Point mutants of a minibinder against a flavin reductase family protein

Target, a flavin reductase family protein from Pseudomonadota: MAKRSYPLAKVYGLIEPGPVVLLATAGKTRPNVMTLSWLMPVEFEPPLLACLLGAGDYSYGLLRKSRECSLNIPAVELAEQVVAVGNCSGREVDKFAAFGLATRPAACVGAPLLEACYASLECKVYDSRMANRYGLFILEVVKAWVDGAVKNPRTLHHRGMGAFMVAGETIRLKSAMK

Starting minibinder, 68 residues: GSAGSYEEYARRQRRLFLKYLQEFMDLEEKGESASAVIAEMLRLFANSPFAFMRQFLAGLVAKWRARQ

Backbone model:
Amino acid sequence: MAKRSYPLAKVYGLIEPGPVVLLATAGKTRPNVMTLSWLMPVEFEPPLLACLLGAGDYSYGLLRKSRECSLNIPAVELAEQVVAVGNCSGREVDKFAAFGLATRPAACVGAPLLEACYASLECKVYDSRMANRYGLFILEVVKAWVDGAVKNPRTLHHRGMGAFMVAGETIRLKSAMK
Amino acid sequence: GSAGSYEEYARRQRRLFLKYLQEFMDLEEKGESASAVIAEMLRLFANSPFAFMRQFLAGLVAKWRARQ
């Protein structure tokens, strides 16, 4: 799977559909990964994303310390891995080894990129003043990679209680709405 | 109507959301009540056409309520 550099001006379109992502962080001895669904774009330029982590999530402390992460967007083929990652803690488990998640070094951050995801975003913490209270981080995307061979990514969208929607077709419509 | 494109509408909605999110963060940092800001965000965005906005807001409100 060959990802290529992707324009930062287009990153908002990768997140705007509301897909579940895999957030990877560096760690002292090994990296970690968590499943994240509370993520939204909040600024176009620079591309800023807001996300909510639980204070009990192992990645929360790692992200606060390193101030860097990657956001990796899976398609439906990774659905089992997405659920498995979300159901266990990286505190005790090397999730990359346990779930067969091959990694590649990032260009701009210390967190790894996940090879099996069709898109990867390298992020730096932009604002973390509400991290302690709410697990709320604002992330700046500093580099993006997309597999151009994936024309219609069938992303996963969490509906709660373990239910997911799979994205369908992309259609193009003209609109004059305000 | 012809006030702008769908893209401009989406951009304005994100900016408006960010503005209220910043106000929420400011009030919380000062130790002041964010109840009015939360109520306004729910009024503006709970039925947003953007699923990402509805989902994020639901998560934020749940965490806020758990702390009340």

The site centred on target strands bearing Met40, Val42, Leu52 and Leu136, bordered by Glu16 and by a loop carrying Arg129, Arg133 and Tyr134. The binder engaged it through its first and third helices. All structures and binding effects described here were computed, not measured. Each mutant was made from, and compared with, the best design so far, termed the incumbent.

The first mutant carried L18Y in helix 1, where binder Leu18 rested against target Val42. It was predicted to be an improved binder and became the incumbent. Tyr18 kept the contact with Val42 and also reached target Leu48 and Ile138. The larger aromatic side chain probably covered more of this hydrophobic strand surface than leucine could.

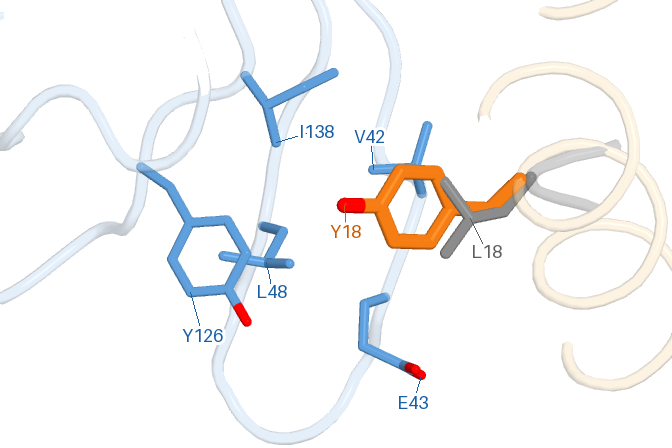
L18Y beside target Val42, Leu48 and Ile138, with the old side chain gray, the new one orange and target residues blue. Here and below, any dashes link polar atoms that lie close in one sampled model; some don't hold up in repeat predictions, and the text doesn't count them.

A3S altered the binder's N-terminal loop, where Ala3 grazed target Ala176. The modelled complex seemed about as tightly bound as before, and the incumbent was retained. Ser3 made no lasting contact with the target, so its added hydroxyl apparently had little to act on.

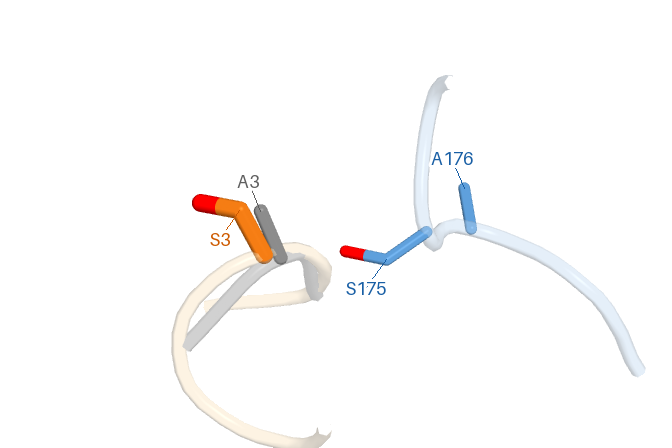
A3S near target Ser175 and Ala176.

The next mutant combined R15V and F52S. Binder Arg15, in helix 1, lay at the fringe of target Val42 and Glu43, while Phe52, in helix 3, lay against target Glu16, Met40 and Pro41. Incorporating the pair was predicted to boost affinity, and both were carried forward. Val15 remained peripheral. Ser52 lost the contact with Pro41 but formed hydrogen bonds to the backbone of Glu16, including one between the two main chains.

Nearby, binder Arg14 gained contact with target Phe44 and binder Phe50 with target Glu16, while binder Phe56 exchanged target Trp38 and Leu39 for Leu136. The small serine may have let the start of helix 3 settle closer to the target, although neither mutation was tested alone.

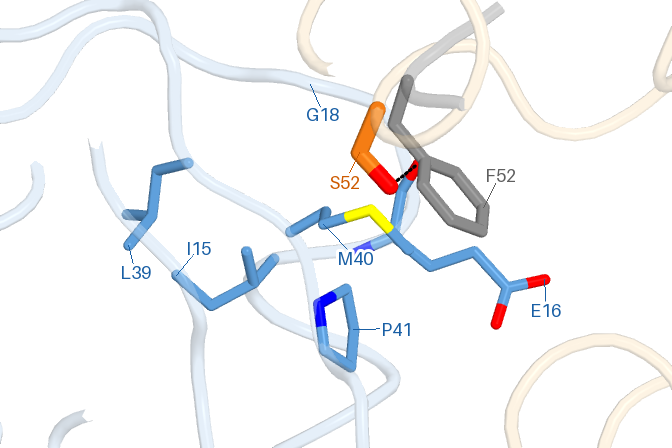
F52S beside target Glu16, Met40 and Pro41.

G31D replaced a binder loop glycine that had no consistent target contact. Computed affinity was neither clearly raised nor lowered, and the mutation was not kept. Asp31 formed a salt bridge with target Arg133, and binder Arg14 picked up target Val42. An exposed ion pair often barely repays the cost of displacing water, which may explain the lack of benefit.

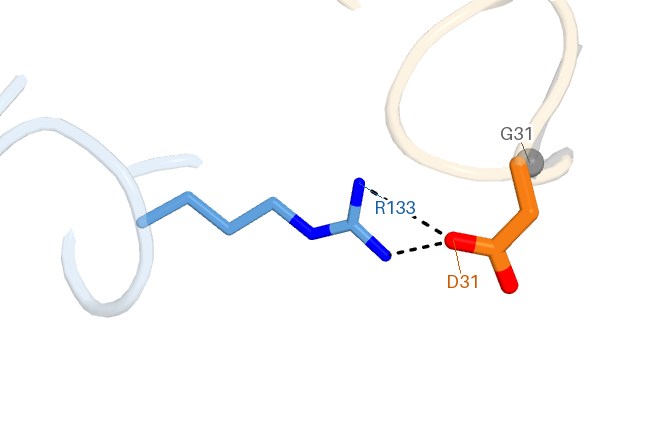
G31D with target Arg133.

E28D and R67E changed two residues facing the same target loop. Binder Glu28, in helix 1, contacted target Met130, hydrogen-bonded to Tyr134 and held Arg133 through both a salt bridge and a backbone hydrogen bond. Binder Arg67, in helix 3, lay against Tyr134 and the like-charged Arg133. Carrying both mutations, the binder formed a weaker predicted interaction than the incumbent, and it was set aside.

Glu67 turned the charge repulsion into a salt bridge but no longer packed against Arg133. Asp28 kept its salt bridge and its bond to Tyr134 but lost the backbone hydrogen bond. The reach of glutamate at 28, or the packing of arginine at 67, may have mattered more than an extra charge pair; the two effects were not separated.

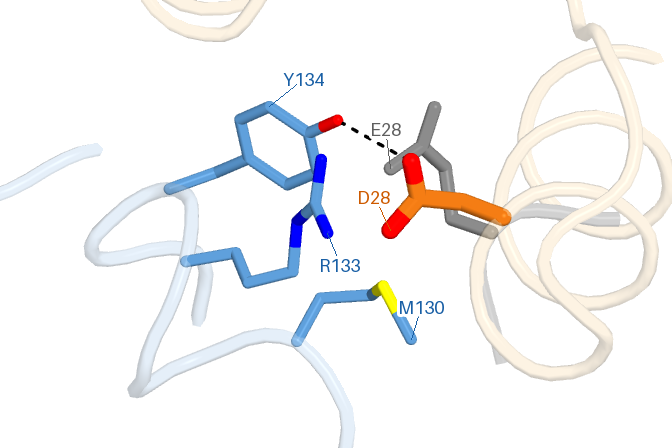
E28D beside target Met130, Arg133 and Tyr134.

R14H replaced a helix 1 arginine that formed a salt bridge with target Glu16 and touched Pro41 and Phe44. The mutant behaved as an improved binder in the calculations and became the incumbent. His14 gave up the salt bridge, kept Pro41 and Phe44, and added target Tyr12. Binder Ala51 also gained a backbone hydrogen bond to Glu16. A compact ring probably suited these ring-bearing neighbours, and removing the arginine may have freed Glu16 to engage helix 3.

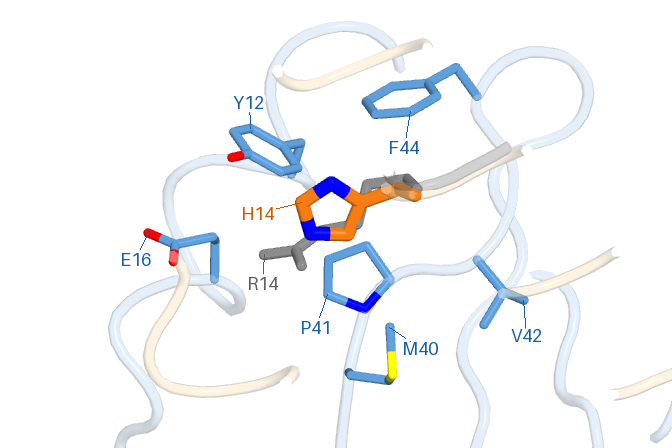
R14H among target Tyr12, Glu16, Pro41 and Phe44.

L44E was paired with K63R. Binder Leu44, in helix 2, lay outside the interface, whereas Lys63, in helix 3, touched target Trp38, Leu52 and Tyr134 and hydrogen-bonded to the backbone of Leu53. The modelled complex seemed about as tightly bound, and neither mutation was adopted. Glu44 likewise found no partner. Arg63 preserved the lysine's contacts and added a bond to the Tyr134 backbone, suggesting that either long, basic side chain could serve.

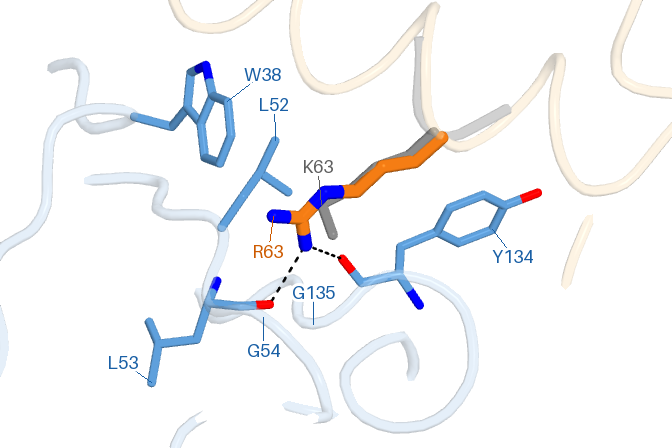
K63R beside target Trp38, Leu52, Leu53 and Tyr134.

A51R enlarged a helix 3 residue that touched target Pro17 and made the backbone hydrogen bond to Glu16. Incorporating it was not predicted to alter affinity appreciably, so alanine stayed. Arg51 kept both interactions and extended to target Met165 and the backbone of His158. The cost of ordering a flexible side chain may have offset these outlying contacts.

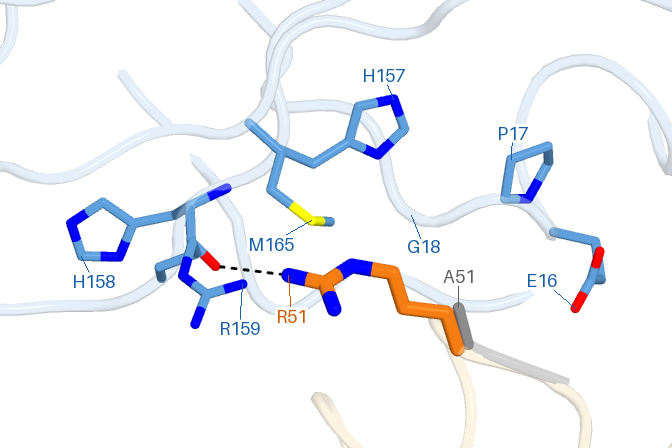
A51R near target Glu16, Pro17, His158 and Met165.

Y6F and L60E were introduced together. Binder Tyr6, in helix 1, only brushed target Met177, and Leu60, in helix 3, sat against target Leu52. Predicted affinity was sharply lowered, and the incumbent stood. The mutant could not be placed reliably on the target, so its contacts were unknown. A carboxylate against hydrophobic Leu52 seemed a likelier cause than the loss of a peripheral hydroxyl, but L60E was not tested alone.

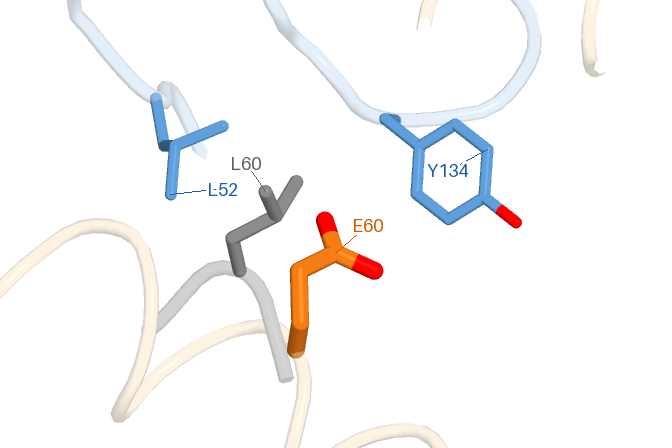
L60E laid onto the incumbent's pose, with target Leu52 and Tyr134.

Y6D was combined with K63R, again replacing the tyrosine near target Met177 and the lysine against target Trp38, Leu52 and Tyr134. The predicted interaction roughly matched that of the incumbent, which was retained. Asp6 hydrogen-bonded to target Ser175, and Arg63 again bonded to the backbones of Leu53 and Tyr134. These added polar contacts probably did little more than replace bonds to water.

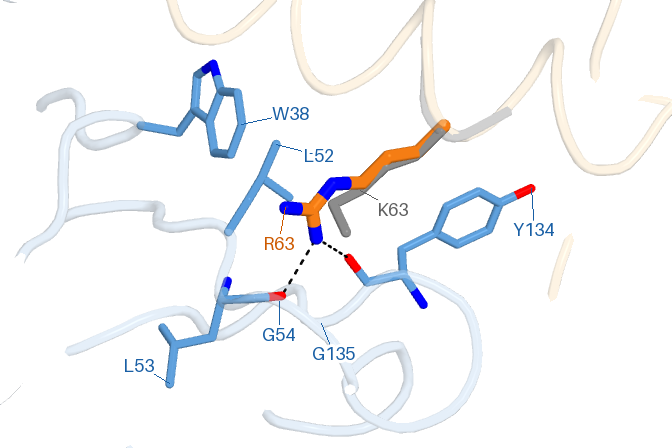
K63R in the mutant also carrying Y6D, with target Trp38, Leu52, Leu53 and Tyr134.

L21Q and E29K both fell in helix 1. Binder Leu21 lightly touched target Ala50, Leu136 and Ile138, and Glu29 formed a salt bridge with target Arg129. The mutant was predicted to be a severely compromised binder and was dropped. No dependable bound structure emerged. Lys29 would be expected to repel Arg129, and Gln21 would put a polar amide over a hydrophobic patch; either or both could have been responsible.

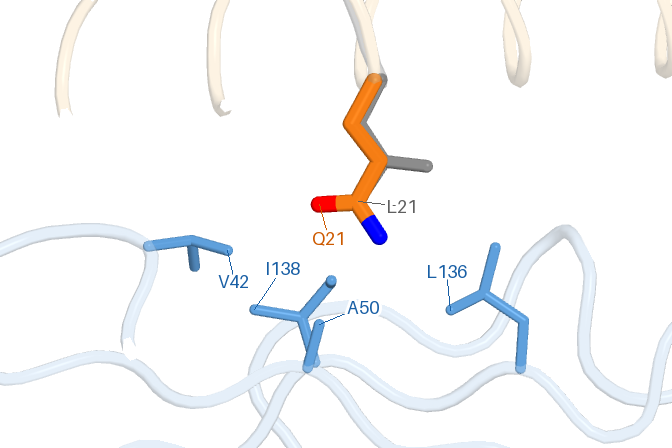
L21Q laid onto the incumbent's pose, with target Val42, Ala50, Leu136 and Ile138.

Y6H changed only the binder tyrosine that skimmed target Met177. The computed complex seemed about as tightly bound, and tyrosine was kept. His6 had no persistent target contact. Together with the Y6D mutant, this suggested that position 6 contributed little, and pointed further to L60E in the earlier pairing with Y6F.

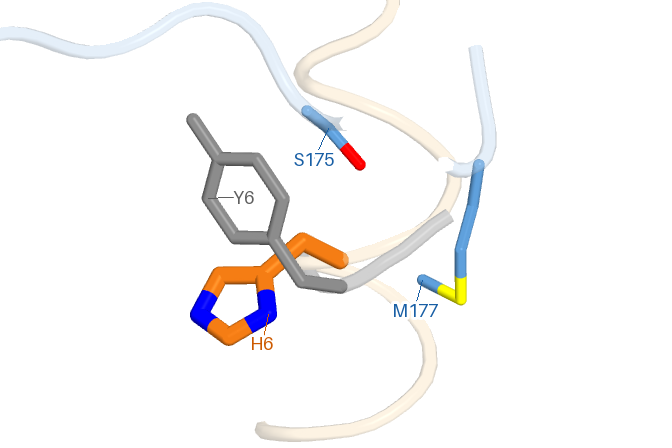
Y6H near target Ser175 and Met177.

H14R, a return to the starting residue, was combined with K63R. Binder His14 lay against target Tyr12, Pro41 and Phe44, and Lys63 against target Trp38, Leu52 and Tyr134. Incorporating the two was predicted to reduce affinity, and the incumbent was unchanged. Arg14 regained its salt bridge with target Glu16 but left Tyr12, and Arg63 lacked the Trp38 contact. Binder Ala51 and Ser52 each lost a backbone hydrogen bond with Glu16. Since two other mutants had tolerated K63R, the reversion was the likely cause, perhaps because Arg14 competed with helix 3 for Glu16.

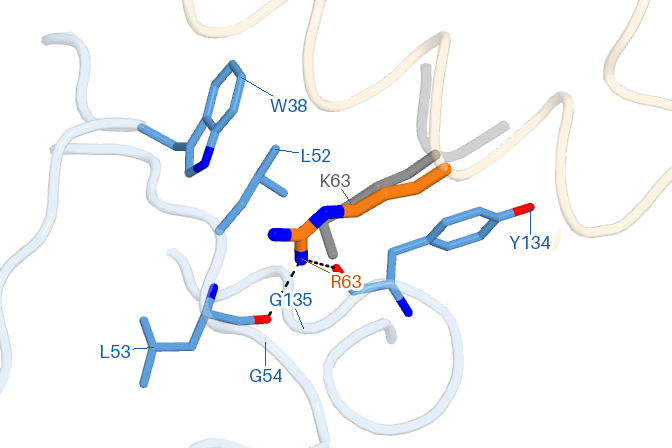
K63R in the mutant also carrying H14R, with target Trp38, Leu52, Leu53 and Tyr134.

S2Q and M25V changed binder Ser2, a loop residue in marginal contact with target Lys178, and Met25, a helix 1 residue resting on target Met130 and Leu136. Predicted affinity was essentially neither raised nor lowered, and neither mutation was kept. Gln2 lay against target Met177 and Lys178, while Val25 kept Met130 and traded Leu136 for Arg129. Binder Glu29 also gained contact with Met130. A smaller hydrophobic residue appeared acceptable at 25, though opposing effects could have cancelled.

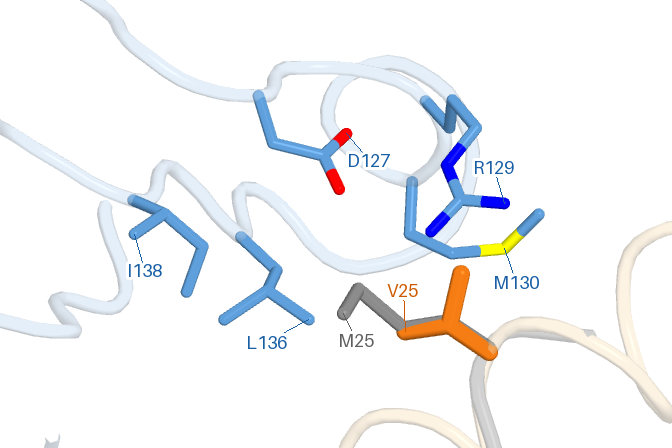
M25V beside target Arg129, Met130 and Leu136.

F50A removed an aromatic ring from the binder loop before helix 3, where Phe50 touched target Glu16. Carrying it, the binder formed a predicted interaction comparable to the incumbent's, and phenylalanine stayed. Ala50 still touched Glu16, binder His14 gained contact with that residue, and binder Ala51 lost its hydrogen bond to it. The ring thus seemed dispensable, and the Ala51 bond alone was unlikely to explain the advantage of His14.

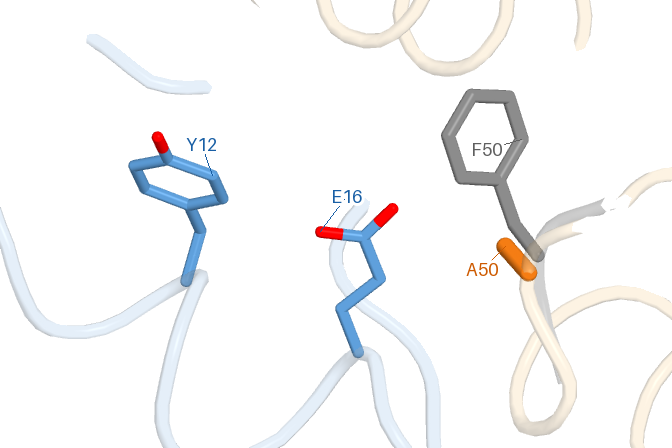
F50A near target Tyr12 and Glu16.

The best design overall carried L18Y, R15V, F52S and R14H. It was predicted to bind far better than the start, with a confidently modelled interface.

Final sequence: GSAGSYEEYARRQHVLFYKYLQEFMDLEEKGESASAVIAEMLRLFANSPFASMRQFLAGLVAKWRARQ

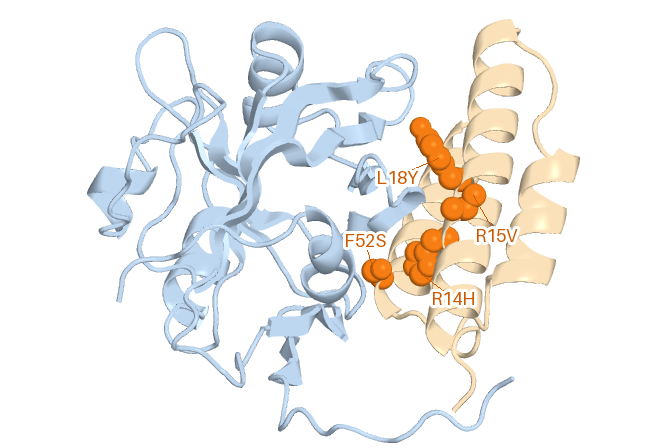
The final complex, with the target pale blue, the binder pale orange and the side chains that differ from the start as orange spheres.

For this target, the predictions favored hydrophobic cover over the central strands, supplied by binder Phe17 and Met53 on target Met40, and by binder Phe56 and Leu60 around target Leu52. The clearest single preferences were tyrosine over leucine at binder position 18, spanning target Val42, Leu48 and Ile138, and histidine over arginine at 14. A small polar serine at 52, bonded to the backbone of target Glu16, was favored jointly with valine at 15, which lay against target Phe44 in the final model.

At the target's basic loop, the favored design presented Asp26 and Glu29 to Arg129 and the full length of Glu28 to Arg133. Binder Phe24, Trp64 and Arg67 flanked target Tyr134, along with either lysine or arginine at 63. On the evidence of double mutants, the predictions argued against charged or polar replacements for binder Leu60 and Leu21, a positive charge at 29, and shortening Glu28 while reversing the charge at 67. Binder positions 3, 6, 31, 50 and 51 tolerated substitution, but extra salt bridges and hydrogen bonds at the rim brought no predicted gain.